# Nanobody variants against an archaeal NifU family SUF system FeS assembly protein

Target sequence: MSWTYNDEVMDRYQNPVKNGRMDNCDIKIDEASTTCGDKVVLYIKTNGNKIEDMRWEGDGCILSVVSTDLFCENSIGKEIRSIKETDDLAFVENFPVKISPGRINCVLLPLRAFRRGAKEK

Starting nanobody, numbered sequentially along the chain: QVQLVESGGGLVQAGGSLRLSCAASGITISEASTGWYRQAPGKERELVAGIIVYQDAIYYADSVKGRFTISRDNAKNTVYLQMNSLKPEDTAVYYCAAYVYRYSDHPYWGQGTQVTVSS

A model of the two together, with the target as the first chain:
Amino acid sequence: MSWTYNDEVMDRYQNPVKNGRMDNCDIKIDEASTTCGDKVVLYIKTNGNKIEDMRWEGDGCILSVVSTDLFCENSIGKEIRSIKETDDLAFVENFPVKISPGRINCVLLPLRAFRRGAKEK
Amino acid sequence: QVQLVESGGGLVQAGGSLRLSCAASGITISEASTGWYRQAPGKERELVAGIIVYQDAIYYADSVKGRFTISRDNAKNTVYLQMNSLKPEDTAVYYCAAYVYRYSDHPYWGQGTQVTVSS
Repeated sequence: MSWTYNDEVMDRYQNPVKNGRMDNCDIKIDEASTTCGDKVVLYIKTNGNKIEDMRWEGDGCILSVVSTDLFCENSIGKEIRSIKETDDLAFVENFPVKISPGRINCVLLPLRAFRRGAKEK
Repeated sequence: QVQLVESGGGLVQAGGSLRLSCAASGITISEASTGWYRQAPGKERELVAGIIVYQDAIYYADSVKGRFTISRDNAKNTVYLQMNSLKPEDTAVYYCAAYVYRYSDHPYWGQGTQVTVSS
């Protein structure tokens, strides 16, 4: 069976809602994938220990873009600690679309970048 | 009650091999996503290998790809990690984890088994 992405995945890839820089961010994380050469910059605005807004810039495969955009959107309102404690296997297990072979690291990119770079105040 | 029991750890010379086992009870591992994590002193726990049931996929961390193999024996309800070409950097406590589908709020963890690779 050939690998195809559904319309929902392609729509998010083509029309991300959290793509773009944030000049007044509190945390900026610049992370590159070790496997596929994908790169992400996360811009995080905080209110105390909670995420007020998160945006991203970068280049990557369809799943990197989709995962990163969803991660930014879904992180808003959550505590930094809660996001850092999200388990890799759980994150992949609960990813809302089928992951193409060999692209699990692309899915994990934003979570791992956040975990390594975000600090609680 | 879900219980995961790891075994097979120990001391081995660099270049050697070990096979870790994780015997499960209280769940059917053929229906559960399972994985091996490791944690070295002063480092965060990292996912080393995983069987992700709902993605029909197997994951390996880049640092172990080609050297480690995750597998399972459904008749024995056991998950394995075959570790070949071991390096001092692989020294860590290795933990088995398992998820019940749709209840992945938290995994069940084993007690851990120490792997020490001497140069």

All structures and effects described here were computed by a predictive model, and none was measured.

## S104G

S104G was predicted to leave binding about unchanged, so the starting design remained the template, the best design so far. The CDR3 serine only grazed target A90 and N94, and glycine still grazed N94. The serine side chain apparently contributed little.

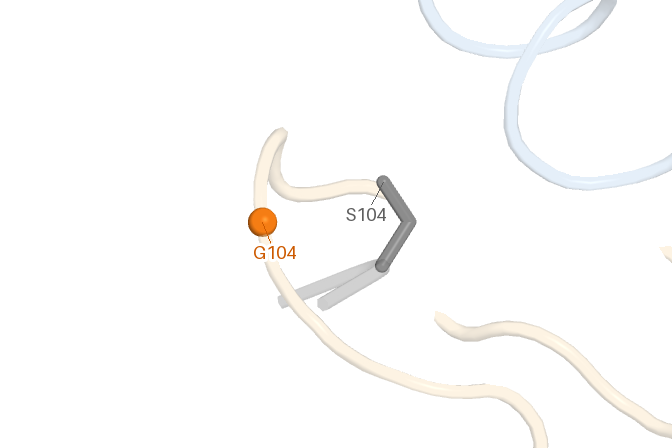
Close-up of S104G with the old binder laid onto the new pose, old side chain gray and new orange; target residues, blue in close-ups, are too distant to be drawn. Dashes in these pictures mark polar contacts in a single prediction; some don't hold up in repeat predictions, and the text doesn't count them.

## G35L

The binding prediction for G35L was a large loss. This CDR1 glycine lay just within reach of target L89, and with leucine the model could not place the binder reliably. There was probably too little room for a bulky side chain.

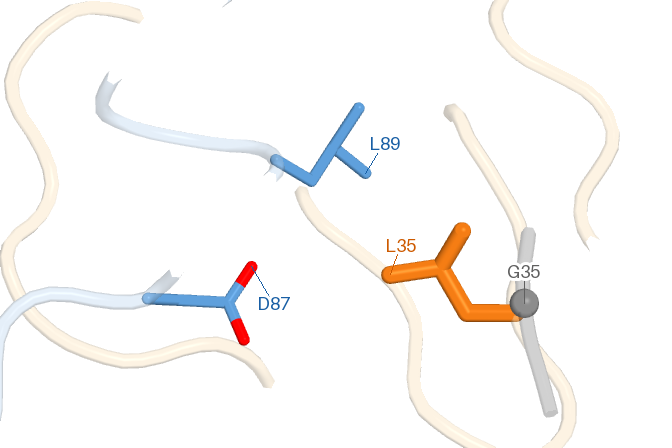
G35L with target D87 and L89.

## Y59S

The Y59S variant performed far worse than the template in the model. In CDR2, the tyrosine packed against target I104 and L108 and hydrogen-bonded to N105 and R112. Serine gave no dependable pose. It keeps a hydroxyl, but presumably lacked the ring's reach and packing surface.

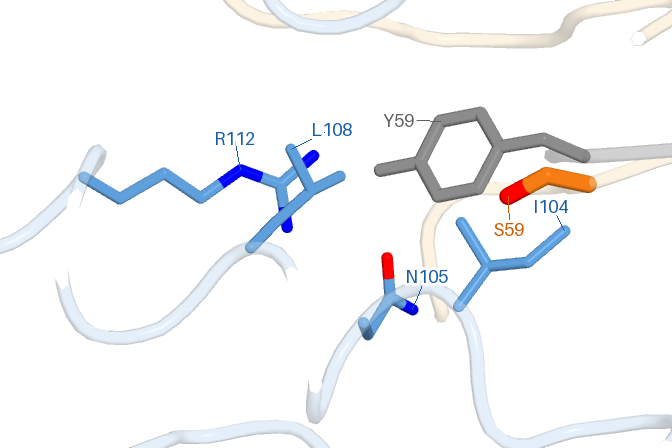
Y59S with target I104, N105, L108 and R112.

## V53P

V53P was expected to weaken binding greatly. The CDR2 valine hardly touched target E93, yet proline left the complex uncertain. Proline restricts the backbone and removes its amide hydrogen, so it may have disturbed the loop near that glutamate.

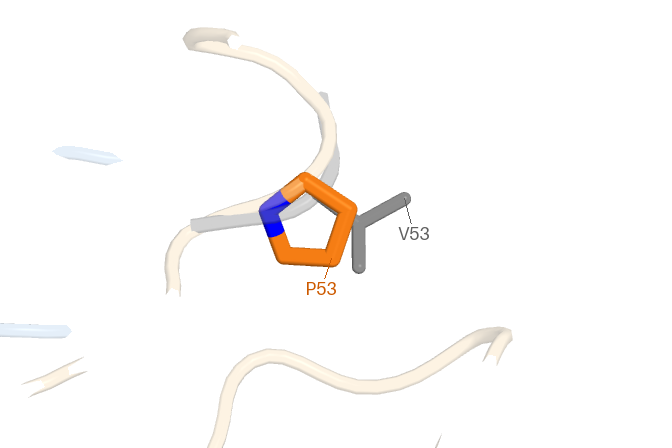
V53P, with no target residue close enough to be drawn.

## Y59H

The computed call for Y59H was a large loss, with no convincing pose. Histidine is aromatic and can form hydrogen bonds, but it is shorter than tyrosine. It probably could not both cover target I104 and L108 and reach N105 and R112.

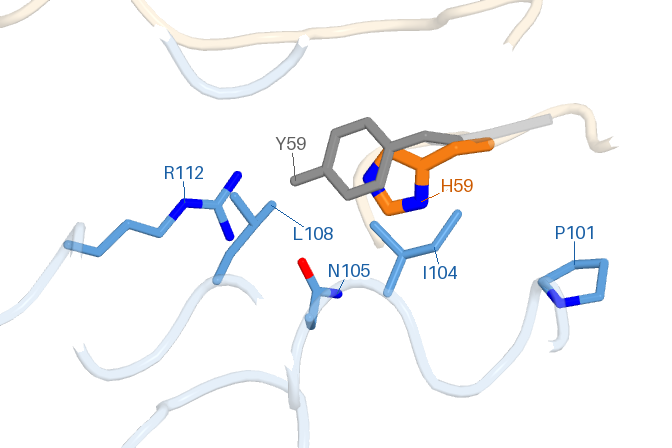
Y59H with target P101, I104, N105, L108 and R112.

## Q55I

Q55I was modelled to bind far less well than the template. The CDR2 glutamine hydrogen-bonded to the backbone of target V97 and I99 and packed against I99. Exposed loop backbone suits an amide partner, and isoleucine's side chain cannot form such bonds, which may explain why no trustworthy pose emerged.

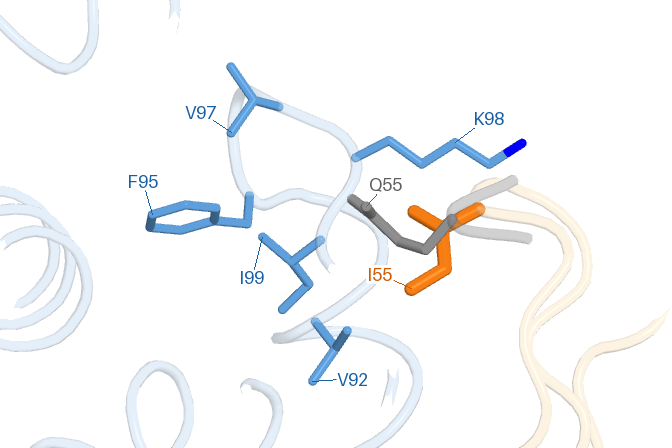
Q55I with target V92, F95, V97, K98 and I99.

## Q55F+Y59N+Y99H

Q55F+Y59N+Y99H was predicted to weaken binding sharply, and its placement was unresolved. Besides replacing the binder's hydrogen-bonding Q55 and Y59, it removed the CDR3 tyrosine that bonded to target D87 and packed on L89 and A90. Any of these changes could have been responsible.

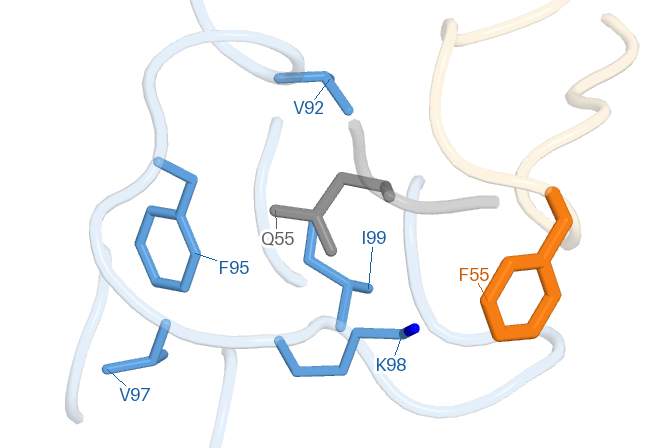
Q55F, laid onto the earlier design's pose, with target V92, F95, V97, K98 and I99.

## Q55I+I58M+Y99N

The forecast for Q55I+I58M+Y99N was a large loss, although this variant did yield a pose. Binder I55 packed on target K98 and P101 without glutamine's backbone bonds. In CDR2, M58 brushed target P101 instead of I104, while binder N99 only skimmed target D87 and A90.

Framework E44 gained a salt bridge to target K84, but that apparently could not make up for the lost hydrogen bonds and packing.

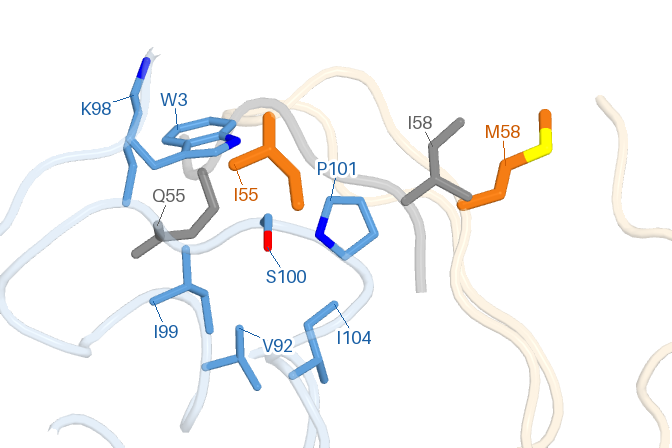
Q55I and I58M with target W3, V92, K98, I99, S100, P101 and I104.

## S33Y

S33Y fared far worse than the template in the prediction. The small CDR1 serine hydrogen-bonded to target E93, and tyrosine produced no credible complex. Its hydroxyl sits much farther from the backbone, and its ring may have crowded the target helix.

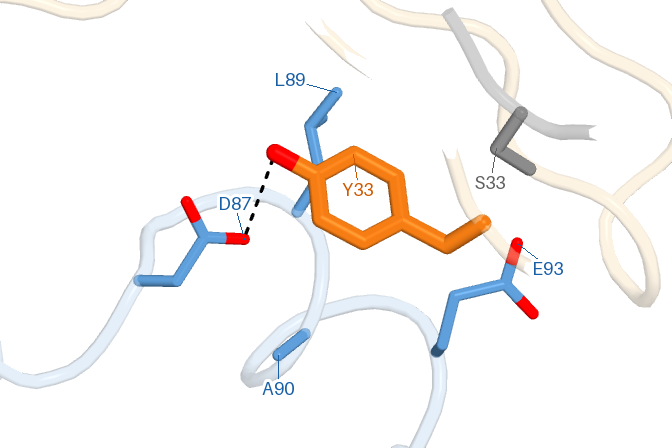
S33Y with target D87, L89, A90 and E93.

## T34Q+G35R+Y59R

T34Q+G35R+Y59R was expected to weaken binding severely, with no settled pose. Both CDR1 residues had only light contact with target L89 and were replaced by longer polar ones. Crowding there was plausible, but so was damage from losing the Y59 ring that lay against target I104.

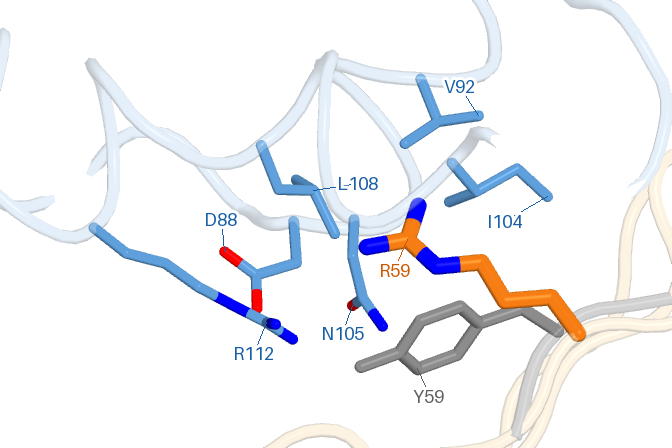
Y59R, laid onto the earlier design's pose, with target D88, V92, I104, N105, L108 and R112.

## Q55N+I58Q

The modelled result for Q55N+I58Q was a large loss, and the docking was unreliable. Asparagine keeps glutamine's amide but is one carbon shorter, so it may have fallen short of the target backbone at V97 and I99. Binder I58 had barely met target I104, though its replacement could also have mattered.

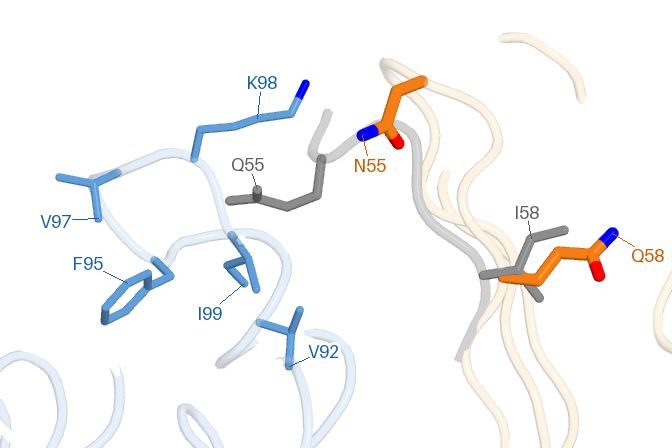
Q55N and I58Q, laid onto the earlier design's pose, with target V92, F95, V97, K98 and I99.

## T34M+P107T

T34M+P107T was predicted to outperform the template and became the new one. Binder M34 only grazed target L89, as threonine had. In CDR3, P107 had no consistent target contact, whereas T107 packed against target D87. That contact offered a plausible explanation, but neither change was tested alone.

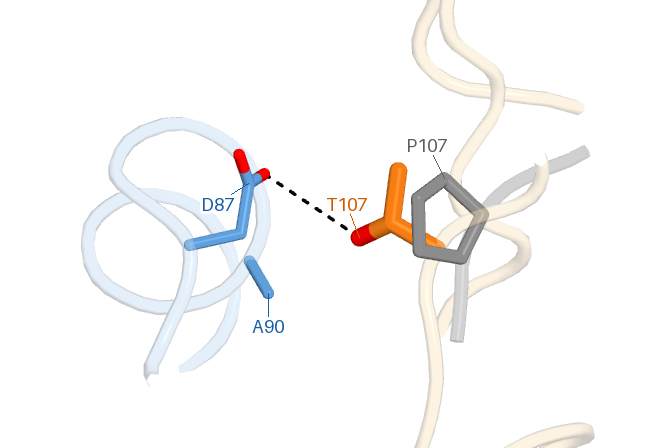
P107T with target D87 and A90.

## I52F

I52F was predicted to strengthen binding and was carried forward. In the template, this CDR2 isoleucine packed on target V92 and E93. Phenylalanine kept those contacts and also reached L89 and I104. The broader ring probably filled the hydrophobic patch between two target helices more completely. Because this was a single change, the gain belonged to it.

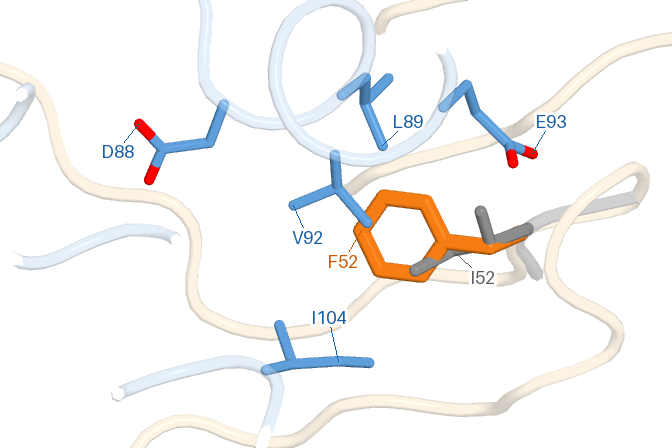
I52F with target D88, L89, V92, E93 and I104.

## G35H+Y59F

The binding prediction for G35H+Y59F was a large loss, with no well-defined complex. Histidine added bulk beside target L89, as leucine had. Phenylalanine kept the ring at binder position 59 but lacked the hydroxyl for bonding to target N105 and R112. The pairing left the hydroxyl's own value unknown.

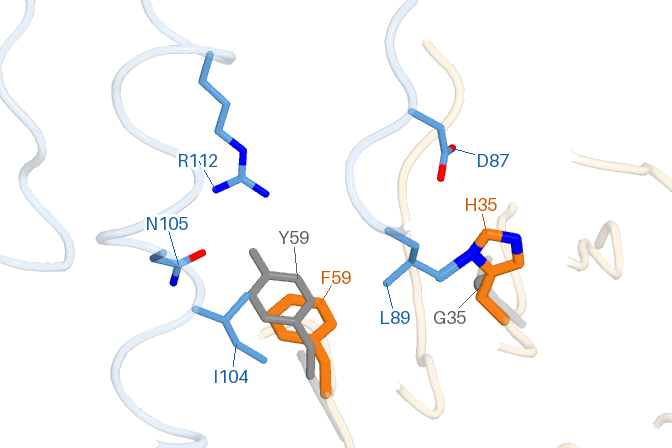
Y59F and G35H with target D87, L89, I104, N105 and R112.

## F52I+Y59M+Y101P

F52I+Y59M+Y101P performed worse than the template in the model. Restoring isoleucine gave up packing on target L89 and I104, consistent with the earlier single change. Binder M59 still packed on target I104 but lost the hydrogen bonds to N105 and R112. In CDR3, Y101 had packed on target E93 and N94, and proline kept only E93. Each could have contributed.

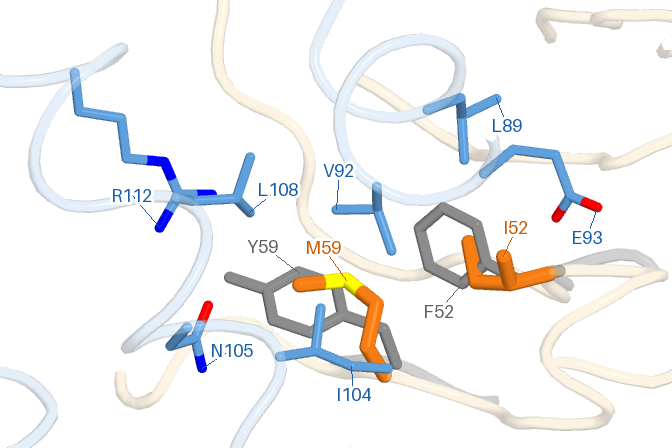
F52I and Y59M with target L89, V92, E93, I104, N105, L108 and R112.

## V53I+Y101K+Y103P

V53I+Y101K+Y103P was expected to strengthen binding and became the template. Binder I53 kept the backbone hydrogen bond that valine made to target E93 in the preceding template. Binder K101 touched target E93 and N94 more lightly than tyrosine had, and CDR3 position 103 made no lasting contact before or after.

The contacts did not explain the gain. Lysine's charge near the acidic E93, or stiffening of the loop by proline, might have helped.

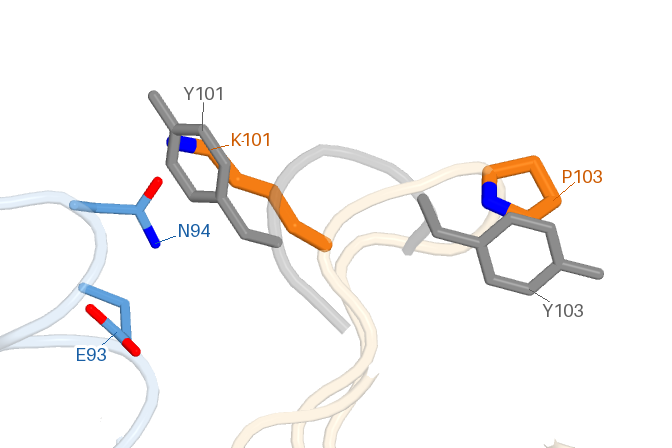
Y101K and Y103P with target E93 and N94.

## S33D+G35K+F52R

The computed call for S33D+G35K+F52R was a large loss, and no pose could be trusted. Aspartate put a negative charge where serine had bonded to target E93. Lysine added bulk near target L89, and arginine replaced the ring on the hydrophobic patch. All were plausible liabilities, but their effects could not be separated.

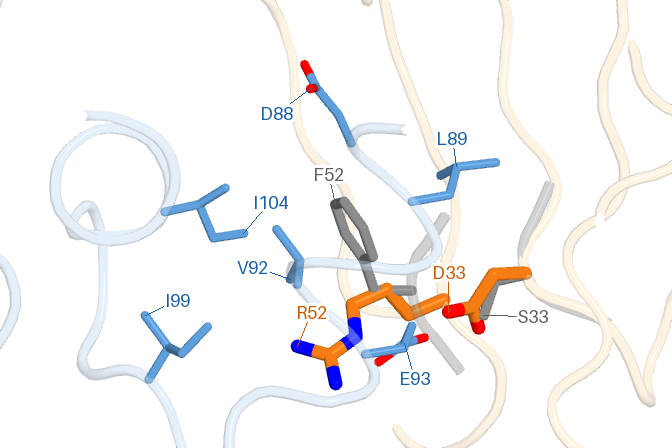
F52R and S33D, laid onto the earlier design's pose, with target D88, L89, V92, E93, I99 and I104.

## K101M

K101M was modelled to bind on par with the template, so lysine stayed. Methionine packed on target E93, where lysine had only skirted E93 and N94. The tie suggested that positive charge was not essential here, and showed that added packing need not improve a prediction.

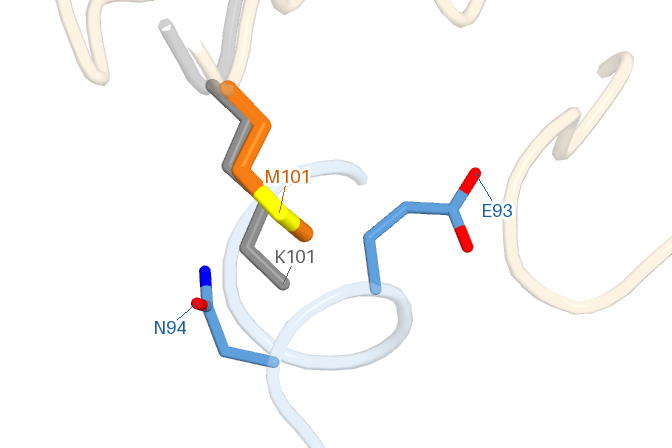
K101M with target E93 and N94.

## G35A+F52Y+Y59R

G35A+F52Y+Y59R was predicted to weaken binding and was not kept. Binder A35 packed on target L89, and Y52 touched the same residues as phenylalanine. Binder R59 still packed on target I104, but traded the bonds to N105 and R112 for one to the I99 backbone. Framework Y37 also lost its packing on target L89 and its bond to the D88 backbone. Those losses may have outweighed the new contacts.

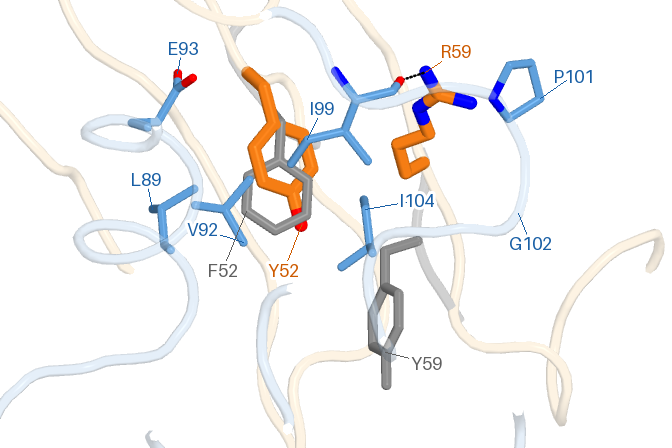
F52Y and Y59R with target L89, V92, E93, I99, P101, G102 and I104.

## The final design

The best design carried T34M+I52F+V53I+Y101K+Y103P+P107T. It was predicted to bind far better than the starting nanobody, with a confidently modelled interface.

Final sequence: QVQLVESGGGLVQAGGSLRLSCAASGITISEASMGWYRQAPGKERELVAGIFIYQDAIYYADSVKGRFTISRDNAKNTVYLQMNSLKPEDTAVYYCAAYVKRPSDHTYWGQGTQVTVSS

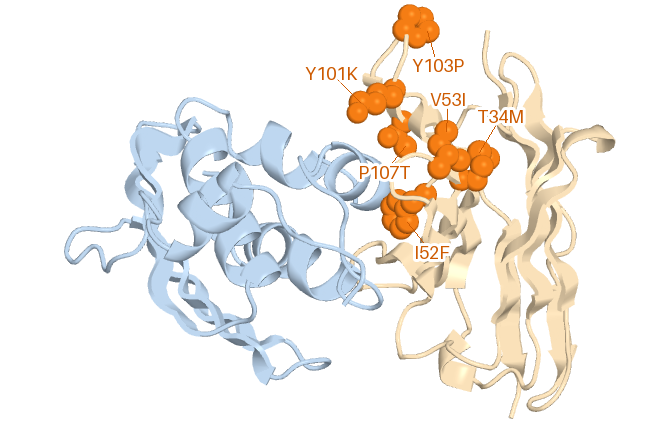
The final complex, target pale blue and binder pale orange, with side chains that differ from the start as orange spheres.

## What this target wants from a binder

The predictions favored an aromatic ring on the hydrophobic patch formed by target L89, V92 and I104. Phenylalanine at binder position 52 was the only improvement traced to a single change.

Around that patch, they favored polar groups with the right reach. Binder Q55 bonded to the backbone of target V97 and I99, and binder Y59 combined packing on target I104 with bonds to N105 and R112. Every variant replacing either did worse. Target E93 was held by the small binder S33 and by the CDR2 backbone at positions 53 to 55.

Target D87 took hydrogen bonds from binder Y37 and T107, with W109 packing alongside. Binder Y99 covered target L89, A90 and E93 and bonded to N94, though it was only ever replaced alongside other changes. Framework L47 packed on target D88 and D62 bonded to target T35, but neither was varied.

The predictions argued against bulk at binder positions 33 and 35, proline at 53, and giving up the glutamine at 55 or the tyrosine at 59. They left more freedom at the edge of CDR3, where lysine or methionine at 101 and serine or glycine at 104 served about equally well.